# Nanobody design against a Se/S carrier-like protein

The target is a putative Se/S carrier protein-like domain-containing protein from Syntrophomonadaceae.

Target sequence: MDKSLFRTNDYCLFTFGSTSHALKAEAHLKRIGANFITIPTLREISASCGLSIKMYCDNREAYYCSIKENNILVDGVYHVTKRGNKLELQKIEGK

Starting nanobody, numbered sequentially: QVQLVESGGGSVQAGGSLRLSCAASGKIENIILLGWFRQAPGKEREGVAALIPPFGNTYYADSVKGRFTVSLDNAKNTVYLQMNSLKPEDTALYYCAALVYDDDSDSGDYSDWYWGQGTQVTVSA

Here is the predicted structure of the unmutated complex.
């Protein structure tokens, strides 16, 4: 089976302002059985924390709301699309 | 699957310097972030500094920015933390940590942390 979240070219990211929030988000998402991985923050994103949560975009609103309800601050939400050598990055502002 | 061994901790007066080392071994090709955390008694573990191997970005906690430098010797698979202008509030147990990607999980892809045993840094006034 070669279906892999890590290898997908179309995904969403949460970024964080601190390592503490990133680690809390990771622990929370693991506890609820979320389908995500932790990755280094993309070079193209200016962020205070080198950790990001990668997920399929269909899950982003549910995961965002769950994290927010647990007092974990997400700094940014991004939609990432990679086509060949080109990386397209769109910041999503969630409420 | 990854082993981390820290060294270089010790006692120093405020204003002094120390260099921590962390040798990584095992399946190190899957390390996607390597860095340092610390924990003082009665406090939460906090991130100190990290880098994305082999040539990626470095990240620092605001409290150490400008004083600490994280670096990597790829040939030795060893990450260093150079700590300058040390303050009493830097006193803590310092842990090396590696974030490792694993694509063999039955649940799909995942990443997880591996931790060293820690090395004590004590800074006296």
């Amino acid at each position: 089976m070669d279906k892999s979240l890590f290898r997908t070219n179309d995904y969403c990211l949460f970024t964080f302002g601190s390592t503490s929030h990133a680690l809390k988000a990771e622990a929370h998402l693991k506890r609820i059985g979320a389908n995500f991985i932790t990755i280094p923050t993309l070079r193209e994103i200016s962020a205070s924390c080198g950790l990001s949560i990668k997920m399929y975009c269909d899950n982003r609103e549910a995961y965002y709301c769950s994290i927010k309800e647990n007092n974990i601050l997400v700094d940014g939400v991004y939609h990432v699309t990679k086509r060949g050598n080109k990386l397209e990055l769109q910041k999503i502002e969630g409420k | 699957q990854v082993q981390l061994v820290e060294s270089g901790g010790g006692s120093v007066q405020a204003g002094g310097s120390l260099r921590l080392s962390c040798a990584a071994s095992g399946k190190i090709e899957n390390i996607i972030l390597l860095g340092w955390f610390r924990q003082a008694p009665g406090k939460e573990r906090e991130g100190v500094a990290a880098l994305i191997p082999p040539f990626g970005n470095t990240y620092y906690a605001d409290s150490v920015k400008g004083r600490f430098t994280v670096s990597l010797d790829n040939a030795k698979n060893t990450v260093y933390l150079q700590m300058n202008s040390l303050k009493p509030e830097d006193t803590a147990l310092y842990y090396c940590a590696a974030l490792v990607y694993d694509d063999d999980s039955d649940s799909g892809d995942y990443s997880d942390w591996y931790w060293g045993q820690g090395t004590q840094v004590t800074v006296s006034a």

All structures and binding effects here are model predictions, and experiments might show otherwise.

## The binder's CDR2 and CDR3 loops

With the starting design as the running best, how does a mutant with glutamate in place of Asn57 and tyrosine in place of Trp113 look for binding? Very poor, by prediction, with no reliable pose. The binder's Asn57 only grazes the target's Arg43, whereas Trp113 rests against the target's Leu23 and Leu51 and hydrogen-bonds to Glu26. This mutant alone cannot tell us which change matters.

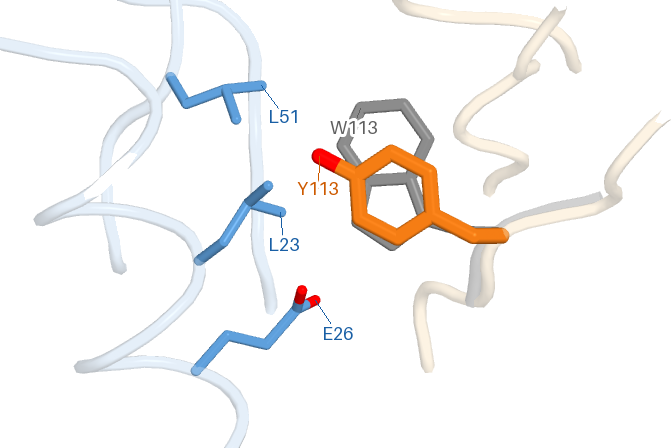
Tyrosine in place of Trp113 near the target's Leu23, Glu26 and Leu51, with the old side chain gray, the new orange and target residues blue. Each close-up shows one of several predicted models, with close polar atoms joined by dashes; the discussion ignores those that don't recur across predictions.

Would arginine in place of Tyr101, in CDR3, be a gain or a loss? A predicted loss, again with an uncertain pose. The tyrosine hydrogen-bonds to the target's Ser4 and lies against Phe6, an aromatic neighbor that may be poor company for a charge.

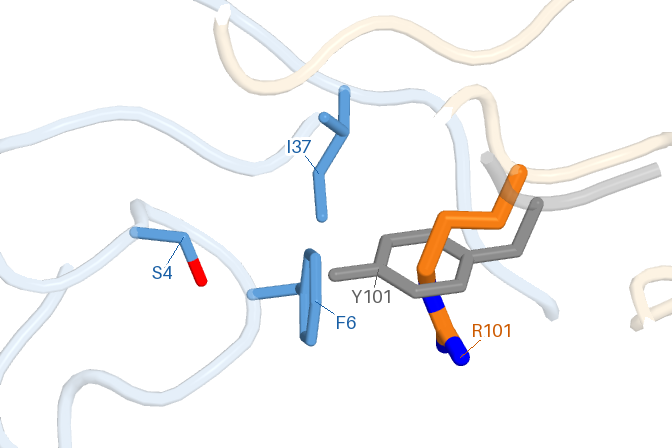
Arginine in place of Tyr101, with the target's Ser4, Phe6 and Ile37.

Any binding penalty from glutamine in place of Tyr101 together with glutamate in place of Asp109? Yes, a large predicted one, and no dependable pose. Both original residues engage the target's Ser4 and Phe6, and Asp109 also hydrogen-bonds to the Leu5 backbone. Disturbing two holds on one helix may be too much.

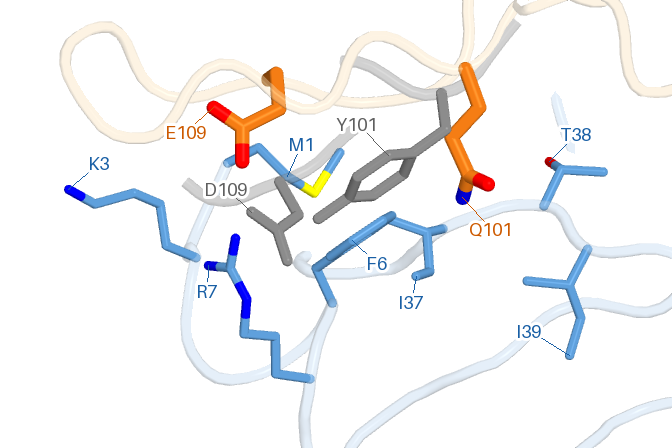
Glutamine in place of Tyr101 and glutamate in place of Asp109, near the target's Phe6, Arg7, Ile37 and Thr38.

Should we expect alanine in place of Ile52 and glutamate in place of Asp103 to alter binding? The model leaves it about intact. Alanine still touches the target's Pro40, glutamate keeps the salt bridge to Arg7, and the binder's Asn57 settles against Arg43. The starting design remains the running best.

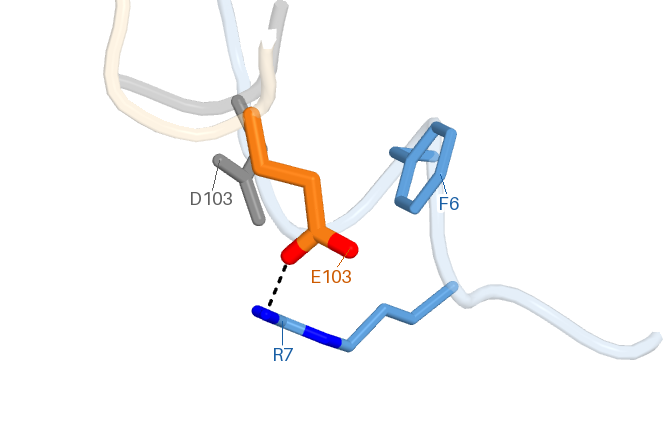
Glutamate in place of Asp103, with the target's Phe6 and Arg7.

How does tyrosine in place of Trp113 look on its own? Very poor: predicted binding falls sharply and the pose is unresolved. This change could therefore account for the first mutant's result. Tyrosine's smaller ring probably cannot cover both target leucines while reaching Glu26.

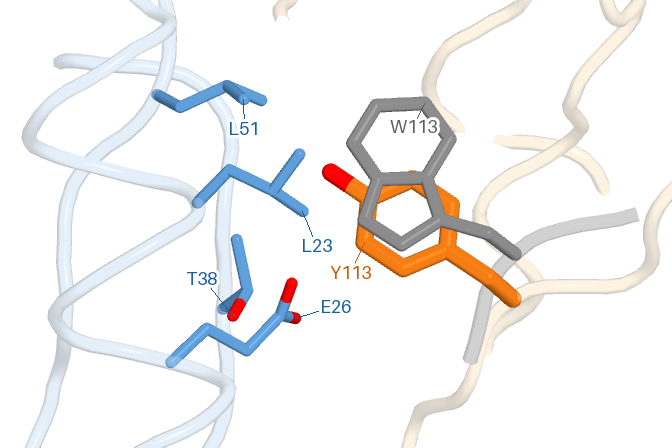
Tyrosine in place of Trp113, with the target's Leu23, Glu26, Thr38 and Leu51.

## Around the target's Pro40

Would valine in place of Ile52 and serine in place of Asn57, both in CDR2, be a gain or a loss? A predicted gain, and this mutant becomes the running best. Valine keeps the contact with the target's Pro40, and serine brushes Arg43 as asparagine did, while the binder's Asp109 loses its packing against Ser4. These contacts do not explain the gain, and neither change can claim it alone.

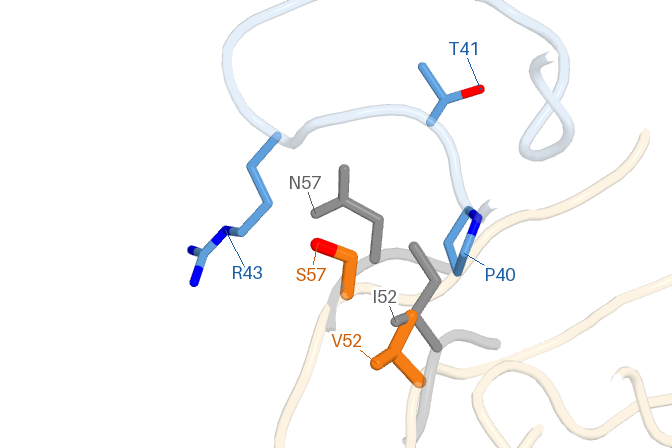
Valine in place of Ile52 and serine in place of Asn57, with the target's Pro40, Thr41 and Arg43.

Any penalty from valine in place of Tyr59, also in CDR2? Yes, a heavy one in the model. Tyrosine lies against the target's Gly50 and hydrogen-bonds to the Thr41 backbone. Valine, short and without a hydroxyl, merely skims Cys49. The pose moves and the binder's Ile32 leaves Pro40, suggesting that the tyrosine steadies this region.

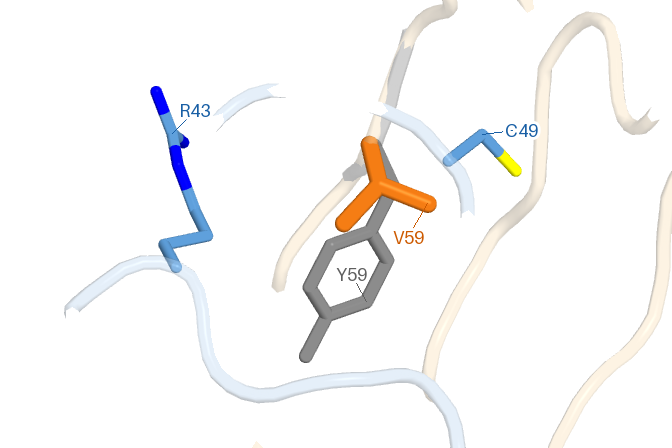
Valine in place of Tyr59 near the target's Arg43 and Cys49, with the old binder laid onto the new pose.

Should we expect valine in place of Ile32, in CDR1, to alter binding? It is predicted to stay about intact, so the change is not kept. The shorter side chain scarcely reaches the target's Pro40. As the pose adjusts, the binder's Leu33 meets Leu51, Phe37 meets Thr19, and Tyr101 replaces Ser111 in bonding to the Thr38 backbone, perhaps compensating.

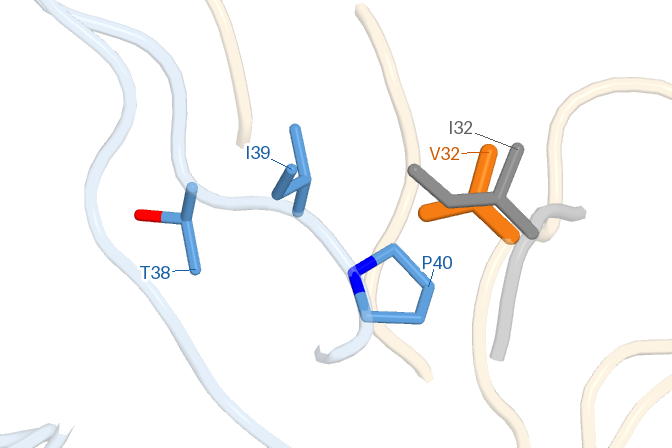
Valine in place of Ile32, with the target's Thr38, Ile39 and Pro40.

## Where CDR3 and CDR1 meet the target

How does serine in place of Asp109 look? Unremarkable, with predicted binding about level and the running best unchanged. Aspartate engages the target's Ser4 and Phe6, while serine, in a shifted pose, lies against Lys30 and Phe36. The binder's Ile32 loses Pro40. One set of contacts seems to substitute for another.

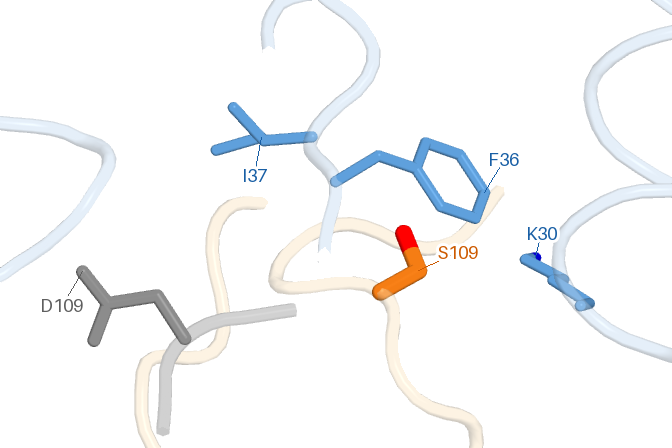
Serine in place of Asp109 near the target's Lys30, Phe36 and Ile37, with the old binder laid onto the new pose.

Would tryptophan in place of Leu33, in CDR1, be a gain or a loss? A computed loss. Leucine sits on the target's Pro40, but the bulkier ring lies on Leu51 and the binder repositions. New packing against the target's Thr19, Arg43 and Ser48 apparently cannot repay two lost hydrogen bonds, from the binder's Glu44 to Ser20 and from Tyr59 to the Thr41 backbone.

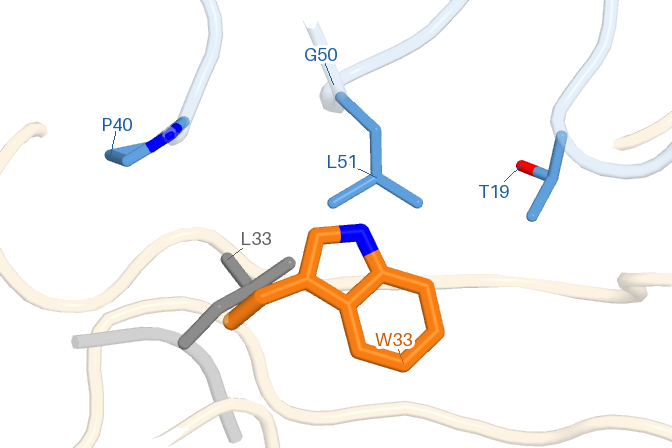
Tryptophan in place of Leu33, with the target's Thr19, Pro40, Gly50 and Leu51.

Any penalty from tryptophan in place of Tyr101 with glutamate in place of Asp106? Yes, the model predicts one. Either ring contacts the target's Phe6, and neither acid has a lasting partner on the target. The contacts leave the decline unexplained, and either change could contribute.

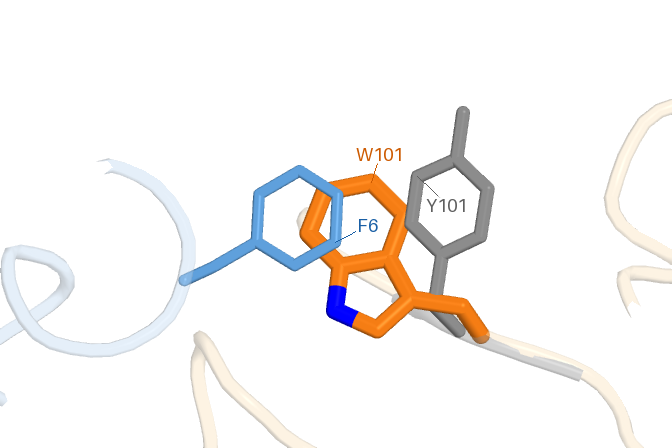
Tryptophan in place of Tyr101, with the target's Phe6.

## CDR3 beside the target's Ile37 and Thr38

Should we expect threonine in place of Ser111 to alter binding? Yes, for the better by prediction, making this the running best. Threonine keeps serine's hydrogen bond to the target's Thr38 backbone, packs against Ile37, plausibly through its extra methyl, and bonds to Lys30 through its own backbone. Elsewhere, the binder's Asp109 gains bonds to the Leu5 and Phe6 backbone and Ser57 meets Arg43, although Ile32 leaves Pro40.

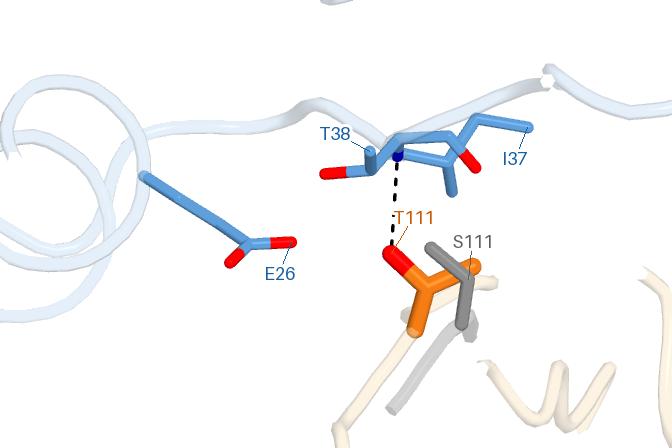
Threonine in place of Ser111, with the target's Glu26, Ile37 and Thr38.

How does valine in place of Thr111 look? Poor; predicted binding deteriorates. Valine has much the same shape and touches the target's Phe6, Ile37 and Thr38, but the hydrogen bonds to Thr38 and Lys30 disappear, as does the one from the binder's Asp109 to Ser4. Extra nonpolar contact seems not to replace the hydroxyl.

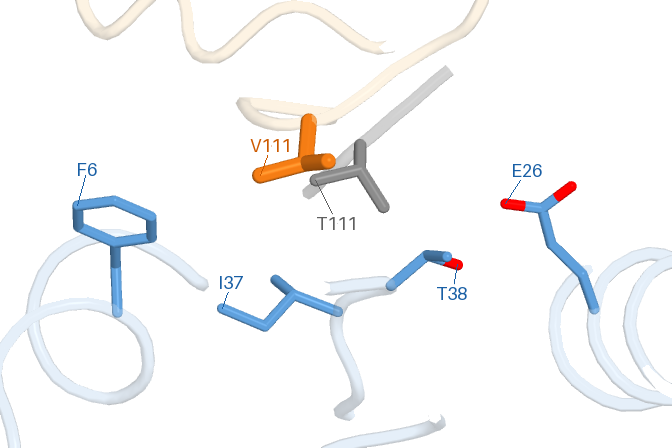
Valine in place of Thr111, with the target's Phe6, Glu26, Ile37 and Thr38.

Would asparagine in place of Tyr101 be a gain or a loss? A loss, in the model. Asparagine still reaches the target's Phe6, but the binder's Thr111 loses its backbone bond to Lys30. A small polar amide probably makes a weaker partner for that ring.

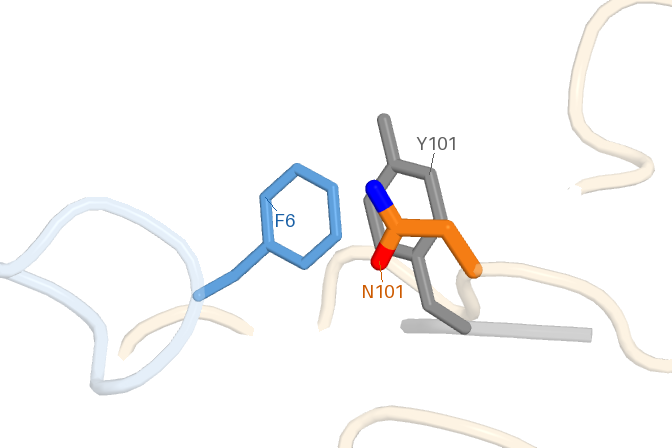
Asparagine in place of Tyr101, with the target's Phe6.

Any penalty from isoleucine in place of Tyr101? None; it is a predicted bonus, and this mutant takes over as the running best. Isoleucine keeps the target's Phe6 and adds Ile37. Given the other residues tried here, the site seems to prefer compact hydrocarbon to charge, polarity or a larger ring.

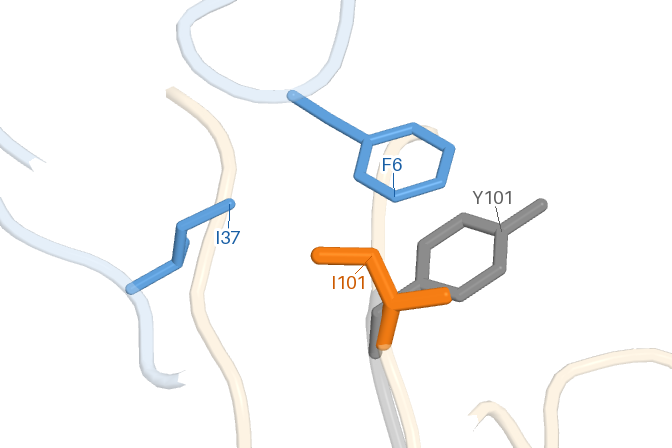
Isoleucine in place of Tyr101, with the target's Phe6 and Ile37.

Should we expect glycine in place of Thr111 to alter binding? Yes, very much for the worse, by prediction. The backbone bond to the target's Lys30 survives, but the Ile37 and Thr38 contacts go with the side chain. The pose shifts, and although the binder's Tyr110 finds new partners, Asp109 loses its hydrogen bonds to Ser4, Leu5 and Phe6. Threonine probably helps hold the loop in shape.

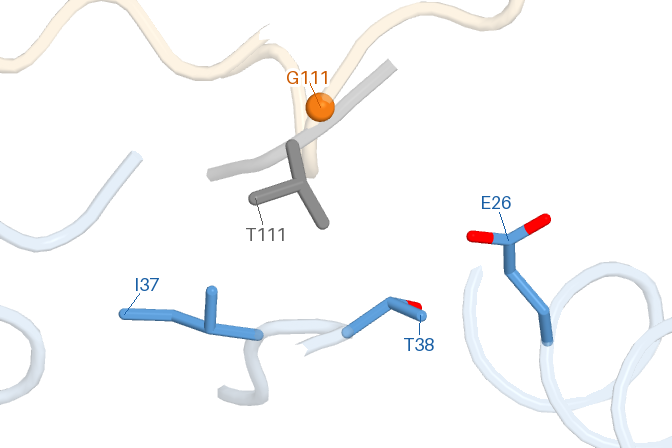
Glycine in place of Thr111, with the target's Glu26, Ile37 and Thr38.

## The interface as a whole

The best design carries Val52, Ser57, Ile101 and Thr111. It is predicted to bind far better than the start, with a confidently modelled interface.

Final sequence: QVQLVESGGGSVQAGGSLRLSCAASGKIENIILLGWFRQAPGKEREGVAALVPPFGSTYYADSVKGRFTVSLDNAKNTVYLQMNSLKPEDTALYYCAALVIDDDSDSGDYTDWYWGQGTQVTVSA

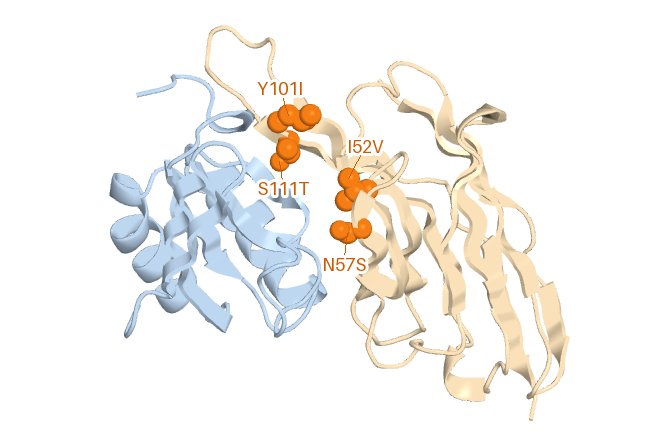
The final complex, target pale blue and binder pale orange, with side chains that differ from the start as orange spheres.

What does this target want from a binder? The predictions favor tryptophan at binder position 113, covering the target's Leu23 and Leu51, and tyrosine at 59, reaching the Thr41 backbone. Position 111 does best with both a hydroxyl for the Thr38 backbone and a methyl for Ile37, and 101 with a compact hydrophobe beside Phe6 and Ile37.

The binder's Leu33 and Val52 cover the target's Pro40, with Val52 and Ser57 favored as a pair. Acids at binder positions 44, 103 and 112 meet the target's Lys24, Arg7 and Lys30, though the need for those charges is untested. Binder positions 32 and 109 tolerate valine and serine, respectively.

The predictions weigh against shrinking Trp113 or Tyr59, adding bulk at 33, putting a charge or an amide at 101, and removing the hydroxyl at 111.